# Tuning a nanobody against RusA

The target was the crossover junction endodeoxyribonuclease RusA.

Target sequence: MISIRLPWPPSNNTYYRNTQSGTLISERGRSYRRSVLQHCLAQGIRRTAGPVRVVIHASPPDRRKRDLDNLLKGLLDSLTKAGAWDDDGLVDDLRIVRGEVKAGGEVLVTIEALA

Starting nanobody: QVQLQESGGGLVQAGGSLRLSCTYSGQTSSILAFGWFRQAPGKERETVATIYRIDGSTQYADAVKGRFTISRDNAKDTVYLEMNSLKPEDTAVYYCASTSGYADEEDYDNWGQGTQVTVSS

Predicted starting complex, target first:
């Protein structure tokens, strides 16, 4: 079981930008992707092989209402690119829970092998 | 809290070189990245270069690629900006900054006072 603390992710609409030819990662999304990589390195996160359970505790930056699923695409994409697992298709069990407000916002991600 | 202090600015002729230094202190274990920024008179401040604390990876603005190098010396708690092949358009106040979250300019939360670089033709 591995736990990592990460900055509050951009919403799906901020992480990606829509173009006439399709959806691309935004500049803000690329910035988050780099930040996740550095936080993984700083916290000593190693790859988990095989299918995984992922539990996300999302501590929002303020009391404004936010849809929790709007955090998922950027967060999971960034963790995949940082090498937390081999492929996002291996996330077989996913849970996200709203936490208490924390200044600046934060997510705690717990990763557990299912095999 | 992180404190940052720039030094090494000055007057240099076009085509010349200059090295800026940024010493840092305080709660430095929380730093994700350091950046060099610059602001010319009448222009918006812009990112010049970024270095990530943990793996040392770097990013550069297109205008300075191949001419400027950002580096860090852990033993001296110092970040450097080596500026080569300087042009008059590089004239600006240069700032060192640090961030603990994202590395976009809006996210940098600790800033130095700035050091003037003037490139004469």

All structures and changes in binding described here were computed predictions, and none was measured at the bench.

## CDR2 and the target's Arg34

Round 1 put aspartate in place of Gln59 and threonine in place of Ser100 (nanobody numbering is sequential). Gln59 had hydrogen-bonded to target Arg34, while Ser100 grazed target His39. The design ranked higher and became the parent. Asp59 formed a salt bridge with Arg34, and binder Ser57 gained a hydrogen bond to it. Thr100 stayed peripheral, so charge pairing seemed the likelier cause, though neither substitution was tested alone.

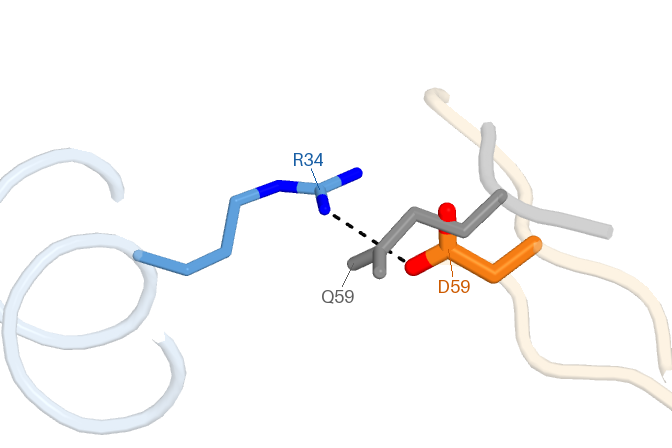
Aspartate (new, orange) in place of Gln59 (old, gray), with target Arg34 (blue). Throughout, dashed lines are the polar contacts of just the one model drawn; only those that persist from model to model count as bonds in the text.

## CDR3, Arg28 and the neighbouring helix

Round 2 tried leucine in place of both Tyr102 and Glu106. The tyrosine had lain against target Pro7, Pro10, Arg28, Ser31 and Tyr32 and hydrogen-bonded to the Trp8 backbone; the glutamate had paired with Arg28. The variant ranked far lower. It could not be placed reliably, so lost packing and charge pairing were only possible explanations.

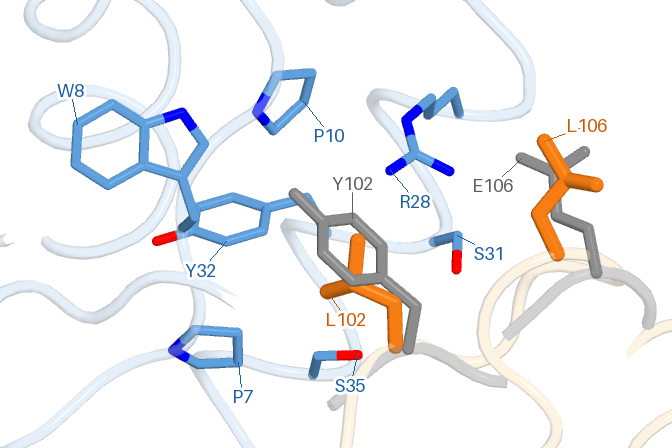
Leucines in place of Tyr102 and Glu106, with target Pro7, Arg28 and Tyr32.

Round 3 combined methionine in place of Tyr102 with glycine in place of Asp55 and Asp107. Asp55 had contacted target Gln38 and Leu41, and Asp107 had salt-bridged target Arg28. This was expected to reduce affinity sharply. No dependable pose emerged; two new glycines may have loosened the loops.

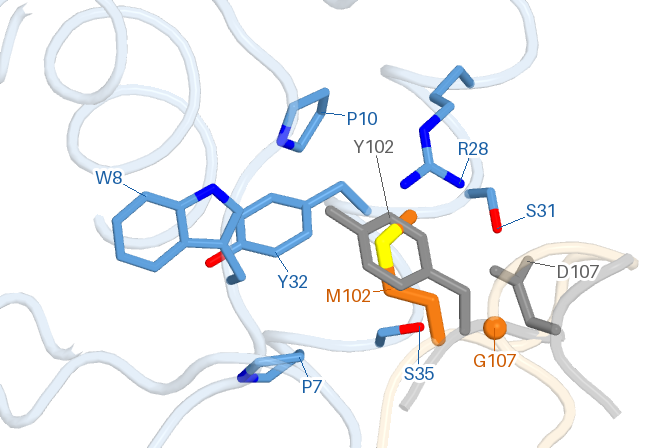
Methionine in place of Tyr102 and glycine in place of Asp107, with target Pro7 and Arg28.

In round 4, lysine went in place of Tyr52, isoleucine in place of Thr58 and leucine in place of Tyr102. Tyr52 had rested on target Arg34 and Gln38, while Thr58 only brushed Arg34. The design underperformed badly in silico. Its contacts were uncertain, but lysine could have repelled Arg34.

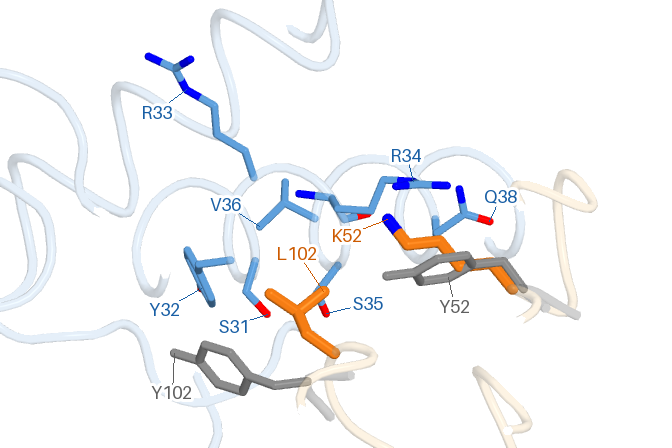
Binder substitutions Leu102 and Lys52 overlaid on the parent's pose, with target Tyr32, Arg34 and Gln38.

Round 5 used leucine in place of Ile54, glycine in place of Ala103 and glutamate in place of Asp107. Ile54 had packed against target Leu41 and Ala42, and Ala103 had skimmed target Ser31. A much weaker binder was predicted. With no trustworthy pose, contacts could not explain why such modest changes cost so much.

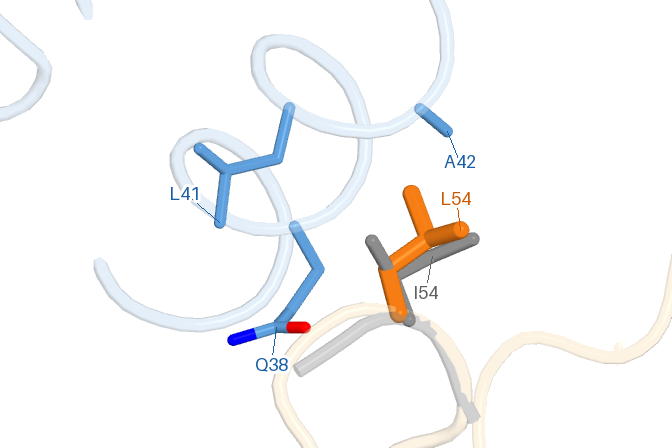
Leucine in place of Ile54, overlaid on the parent's pose, with target Leu41 and Ala42.

Round 6 introduced glutamate in place of Ser57, a partner of target Arg34, and serine in place of Asp104 and Asp107, both paired with target Arg28. It ranked far below the parent. The geometry was unresolved, though removing two charges near Arg28 at once was a plausible cause.

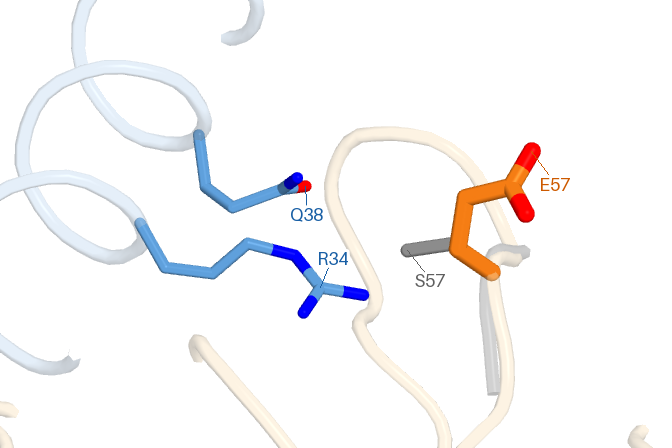
Glutamate in place of Ser57, overlaid on the parent's pose, with target Arg34 and Gln38.

Round 7 revisited the contacts to both arginines, with phenylalanine in place of Ser57 and glutamate in place of Asp107. Predicted affinity fell steeply, leaving no clear pose. A phenyl ring cannot reproduce serine's side-chain hydrogen bond, which may have contributed.

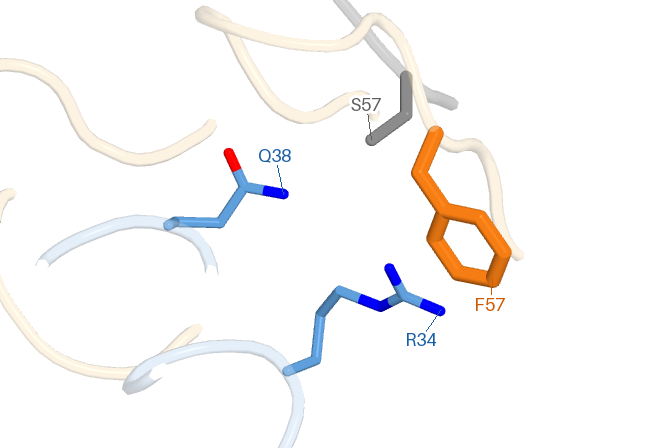
Phenylalanine in place of Ser57, with target Arg34 and Gln38.

## The helix face around Gln38

Round 8 placed serine in place of Leu32, isoleucine in place of Tyr52 and leucine in place of Asp55. All three had touched target Gln38, the aspartate through a hydrogen bond. The variant ranked much lower and had no settled placement. Reduced cover over the helix and the loss of a polar partner were reasonable suspects.

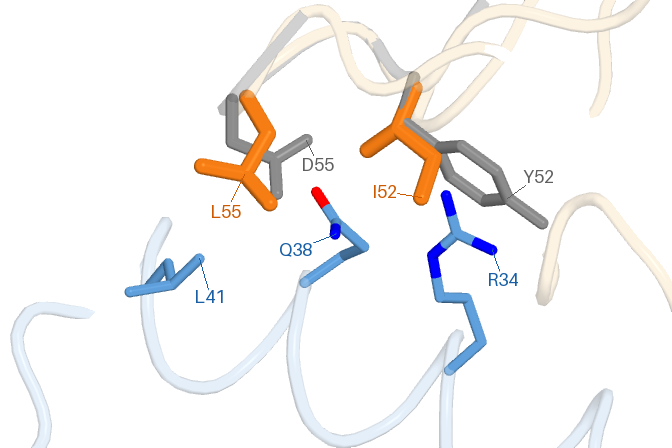
Binder substitutions Leu55 and Ile52 overlaid on the parent's pose, with target Arg34, Gln38 and Leu41.

Round 9 tested tryptophan in place of Leu32, glutamine in place of Asp59 and glycine in place of Asp107. Leu32, in CDR1, had leaned on target Ser35 and Gln38, and the aspartates had paired with target Arg34 and Arg28. It underperformed heavily in silico. The pose was unreliable, but tryptophan may have crowded the helix while glutamine gave up the Arg34 salt bridge.

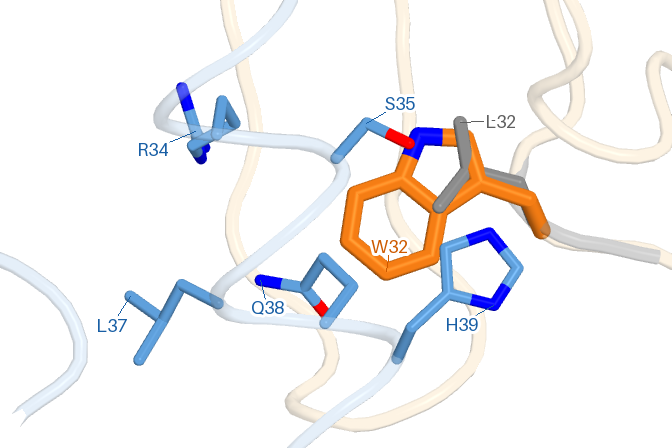
Tryptophan in place of Leu32, overlaid on the parent's pose, with target Ser35, Gln38 and His39.

Round 10 brought tyrosine in place of Asp55, arginine in place of Ser57 and lysine in place of Gly101. These had hydrogen-bonded to target Gln38, Arg34 and Ser35 respectively, the glycine through its backbone. The result was expected to be a far weaker binder. No contacts could be trusted; added bulk and positive charge near Arg34 were possible causes.

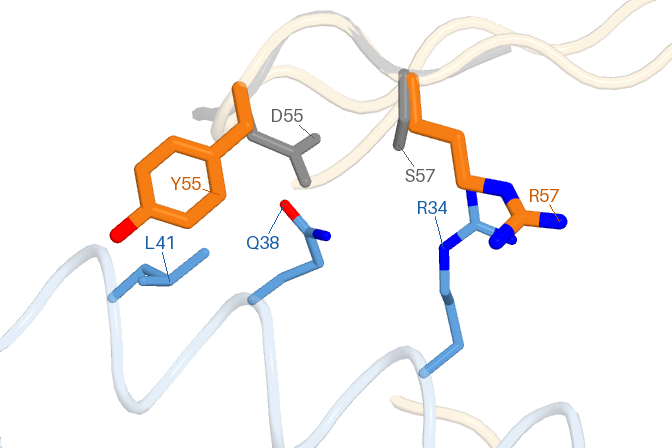
Binder substitutions Tyr55 and Arg57 overlaid on the parent's pose, with target Arg34, Gln38 and Leu41.

Round 11 had tryptophan in place of Tyr52 and valine in place of Ile54, the residues covering the target helix from Arg34 to Ala42. It ranked far lower, without a convincing pose. Enlarging one side chain and shortening the other perhaps spoiled the fit.

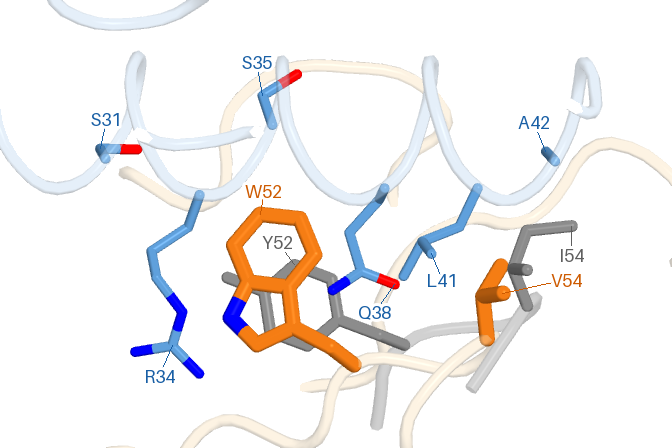
Tryptophan in place of Tyr52 and valine in place of Ile54, with target Arg34, Gln38 and Ala42.

## Between the Pro7 loop and the helix

Round 12 put phenylalanine in place of Tyr52, valine in place of Tyr102 and serine in place of Asp107. The old residues had, respectively, covered target Arg34 and Gln38, spanned the target's Pro7 loop and helix, and paired with target Arg28. The design outperformed the parent in silico and replaced it.

Phe52 kept the same packing, suggesting that the hydroxyl was dispensable. Val102 lost the bond to target Trp8 but nestled against Pro7, Ser31, Tyr32 and Ser35. Ser107 made no lasting contact, and binder Asp104 lost its hydrogen bond to target Ser31. The backbone of Gly101 switched from target Ser35 to His39, that of binder Ala103 took over Ser35, and binder Leu32 regained contact with His39. The compact valine may have let CDR3 reseat along the helix, although no substitution was isolated.

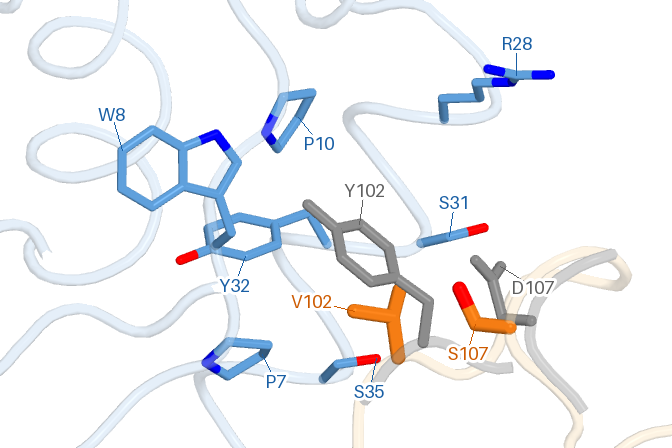
Valine in place of Tyr102 and serine in place of Asp107, with target Pro7, Arg28, Tyr32 and Ser35.

## CDR1 and CDR2 along the helix

Round 13 tried isoleucine in place of Leu32, leucine in place of Phe52 and glycine in place of Asp59. Together they had engaged target Arg34, Ser35, Gln38 and His39. A large drop in affinity was predicted. The placement was doubtful, but Arg34 presumably lost both its aromatic neighbour and its counter-charge.

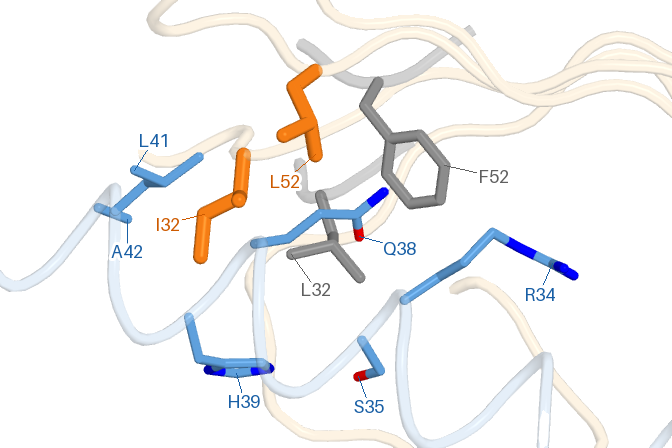
Isoleucine in place of Leu32 and leucine in place of Phe52, with target Arg34, Gln38 and His39.

Round 14 changed three partners of target Gln38, with serine in place of Leu32, leucine in place of Phe52 and asparagine in place of Asp55. It ranked much lower and gave no credible pose. As in round 8, thinner packing on the helix may have been responsible.

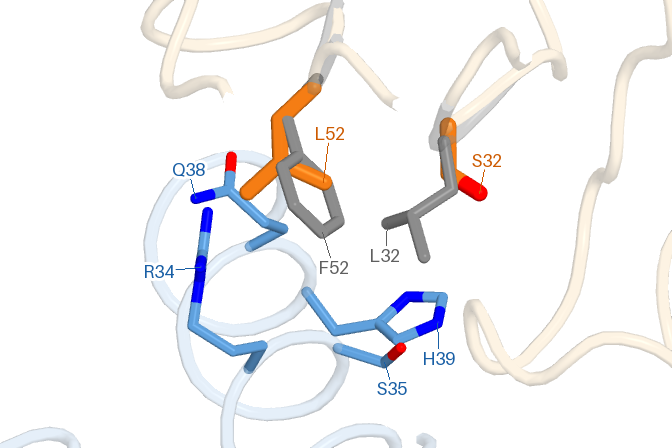
Binder substitutions Ser32 and Leu52 overlaid on the parent's pose, with target Arg34, Ser35 and Gln38.

Round 15 used asparagine in place of Ser57 and lysine in place of Asp59, the polar partners of target Arg34. The variant underperformed by a wide margin in silico. Asn57 held no steady contact, and Lys59 reached target Glu27 but sat close to Arg34. Binder Val102 also lost target Ser35, and binder Glu106 lost target Arg28. Repulsion and these losses probably outweighed the new salt bridge.

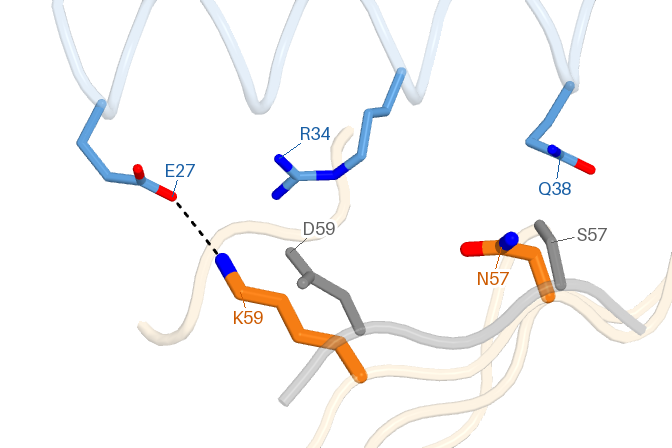
Lysine in place of Asp59 and asparagine in place of Ser57, with target Glu27 and Arg34.

## The CDR3 tip

In round 16, phenylalanine went in place of both Ser57 and Val102, and serine in place of Thr100. Ser57 had bonded to target Arg34, Val102 had sat between target Pro7 and the helix, and Thr100 had hardly reached target His39. The design ranked far lower. Its pose was indeterminate; the failure shared Phe57 with round 7, which cast suspicion on that ring.

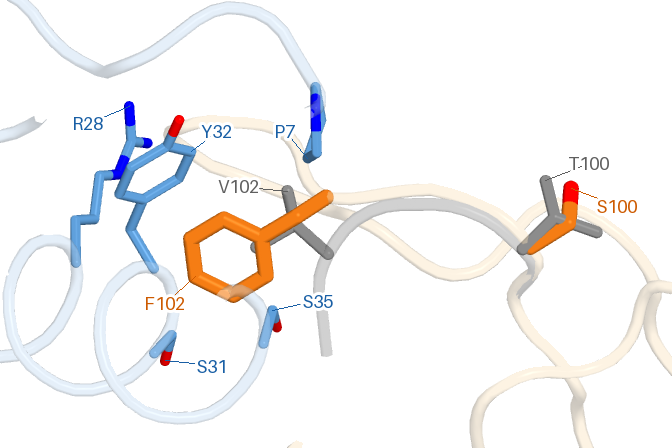
Binder substitutions Phe102 and Ser100 overlaid on the parent's pose, with target Pro7, Tyr32 and Ser35.

Round 17 introduced tyrosine in place of Gly101, whose backbone had bonded to target His39, and glutamate in place of Asp104, by then only grazing target Arg28 and Ser31. This was expected to reduce affinity greatly. Tyr101 kept the His39 bond, touched target Pro7 and hydrogen-bonded to the backbones of target Trp8, Gly104 and Gly105. Binder Glu104 salt-bridged target Arg28, while binder Val102 lost target Ser31. These contacts, mostly gains, did not explain the drop.

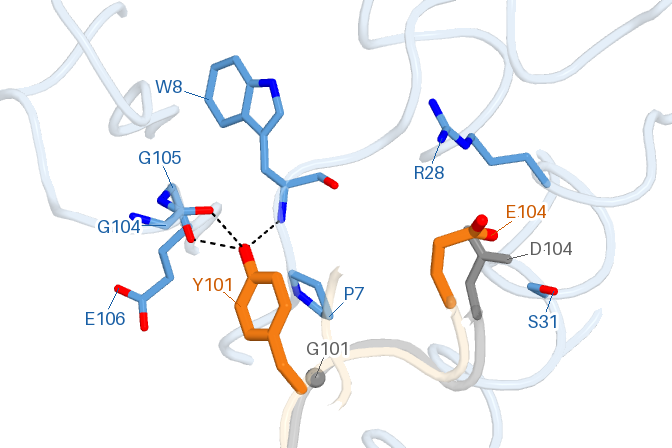
Tyrosine in place of Gly101 and glutamate in place of Asp104, with target Pro7, Trp8 and Arg28.

## The whole interface

The round 12 design was best overall, carrying Phe52, Asp59, Thr100, Val102 and Ser107. It ranked far higher than the start, with a moderately confident predicted interface.

Final nanobody: QVQLQESGGGLVQAGGSLRLSCTYSGQTSSILAFGWFRQAPGKERETVATIFRIDGSTDYADAVKGRFTISRDNAKDTVYLEMNSLKPEDTAVYYCASTTGVADEESYDNWGQGTQVTVSS

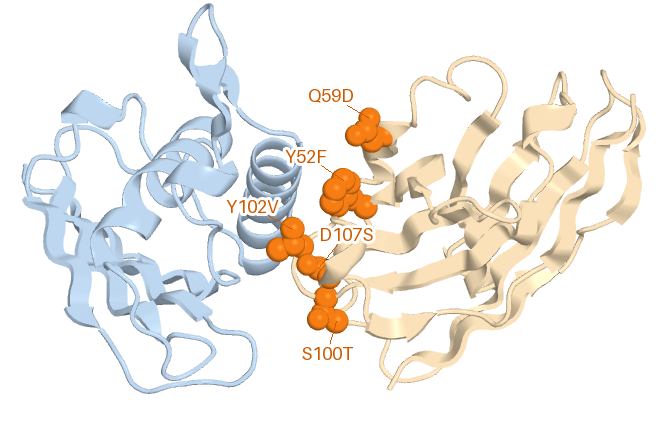
The final complex, with the target pale blue, the binder pale orange and the substituted side chains as orange spheres.

The predictions favored surrounding target Arg34 with an acid at binder position 59, a small hydrogen-bonding residue at 57 and phenylalanine or tyrosine at 52. Further along the helix, they favored keeping the binder's aliphatic Leu32 and Ile54, with Asp55 bonded to target Gln38. In CDR3, the preferred combination was a compact valine at 102, small Gly101 and Ala103 offering their backbones to target His39 and Ser35, and Glu106 paired with target Arg28. In that setting, position 107 needed no charge.

The predictions disfavored designs with positive charge near target Arg34, bulky residues at binder positions 57 or 101, or no aromatic ring at 52. Because every round combined substitutions, these preferences were inferred from patterns across variants.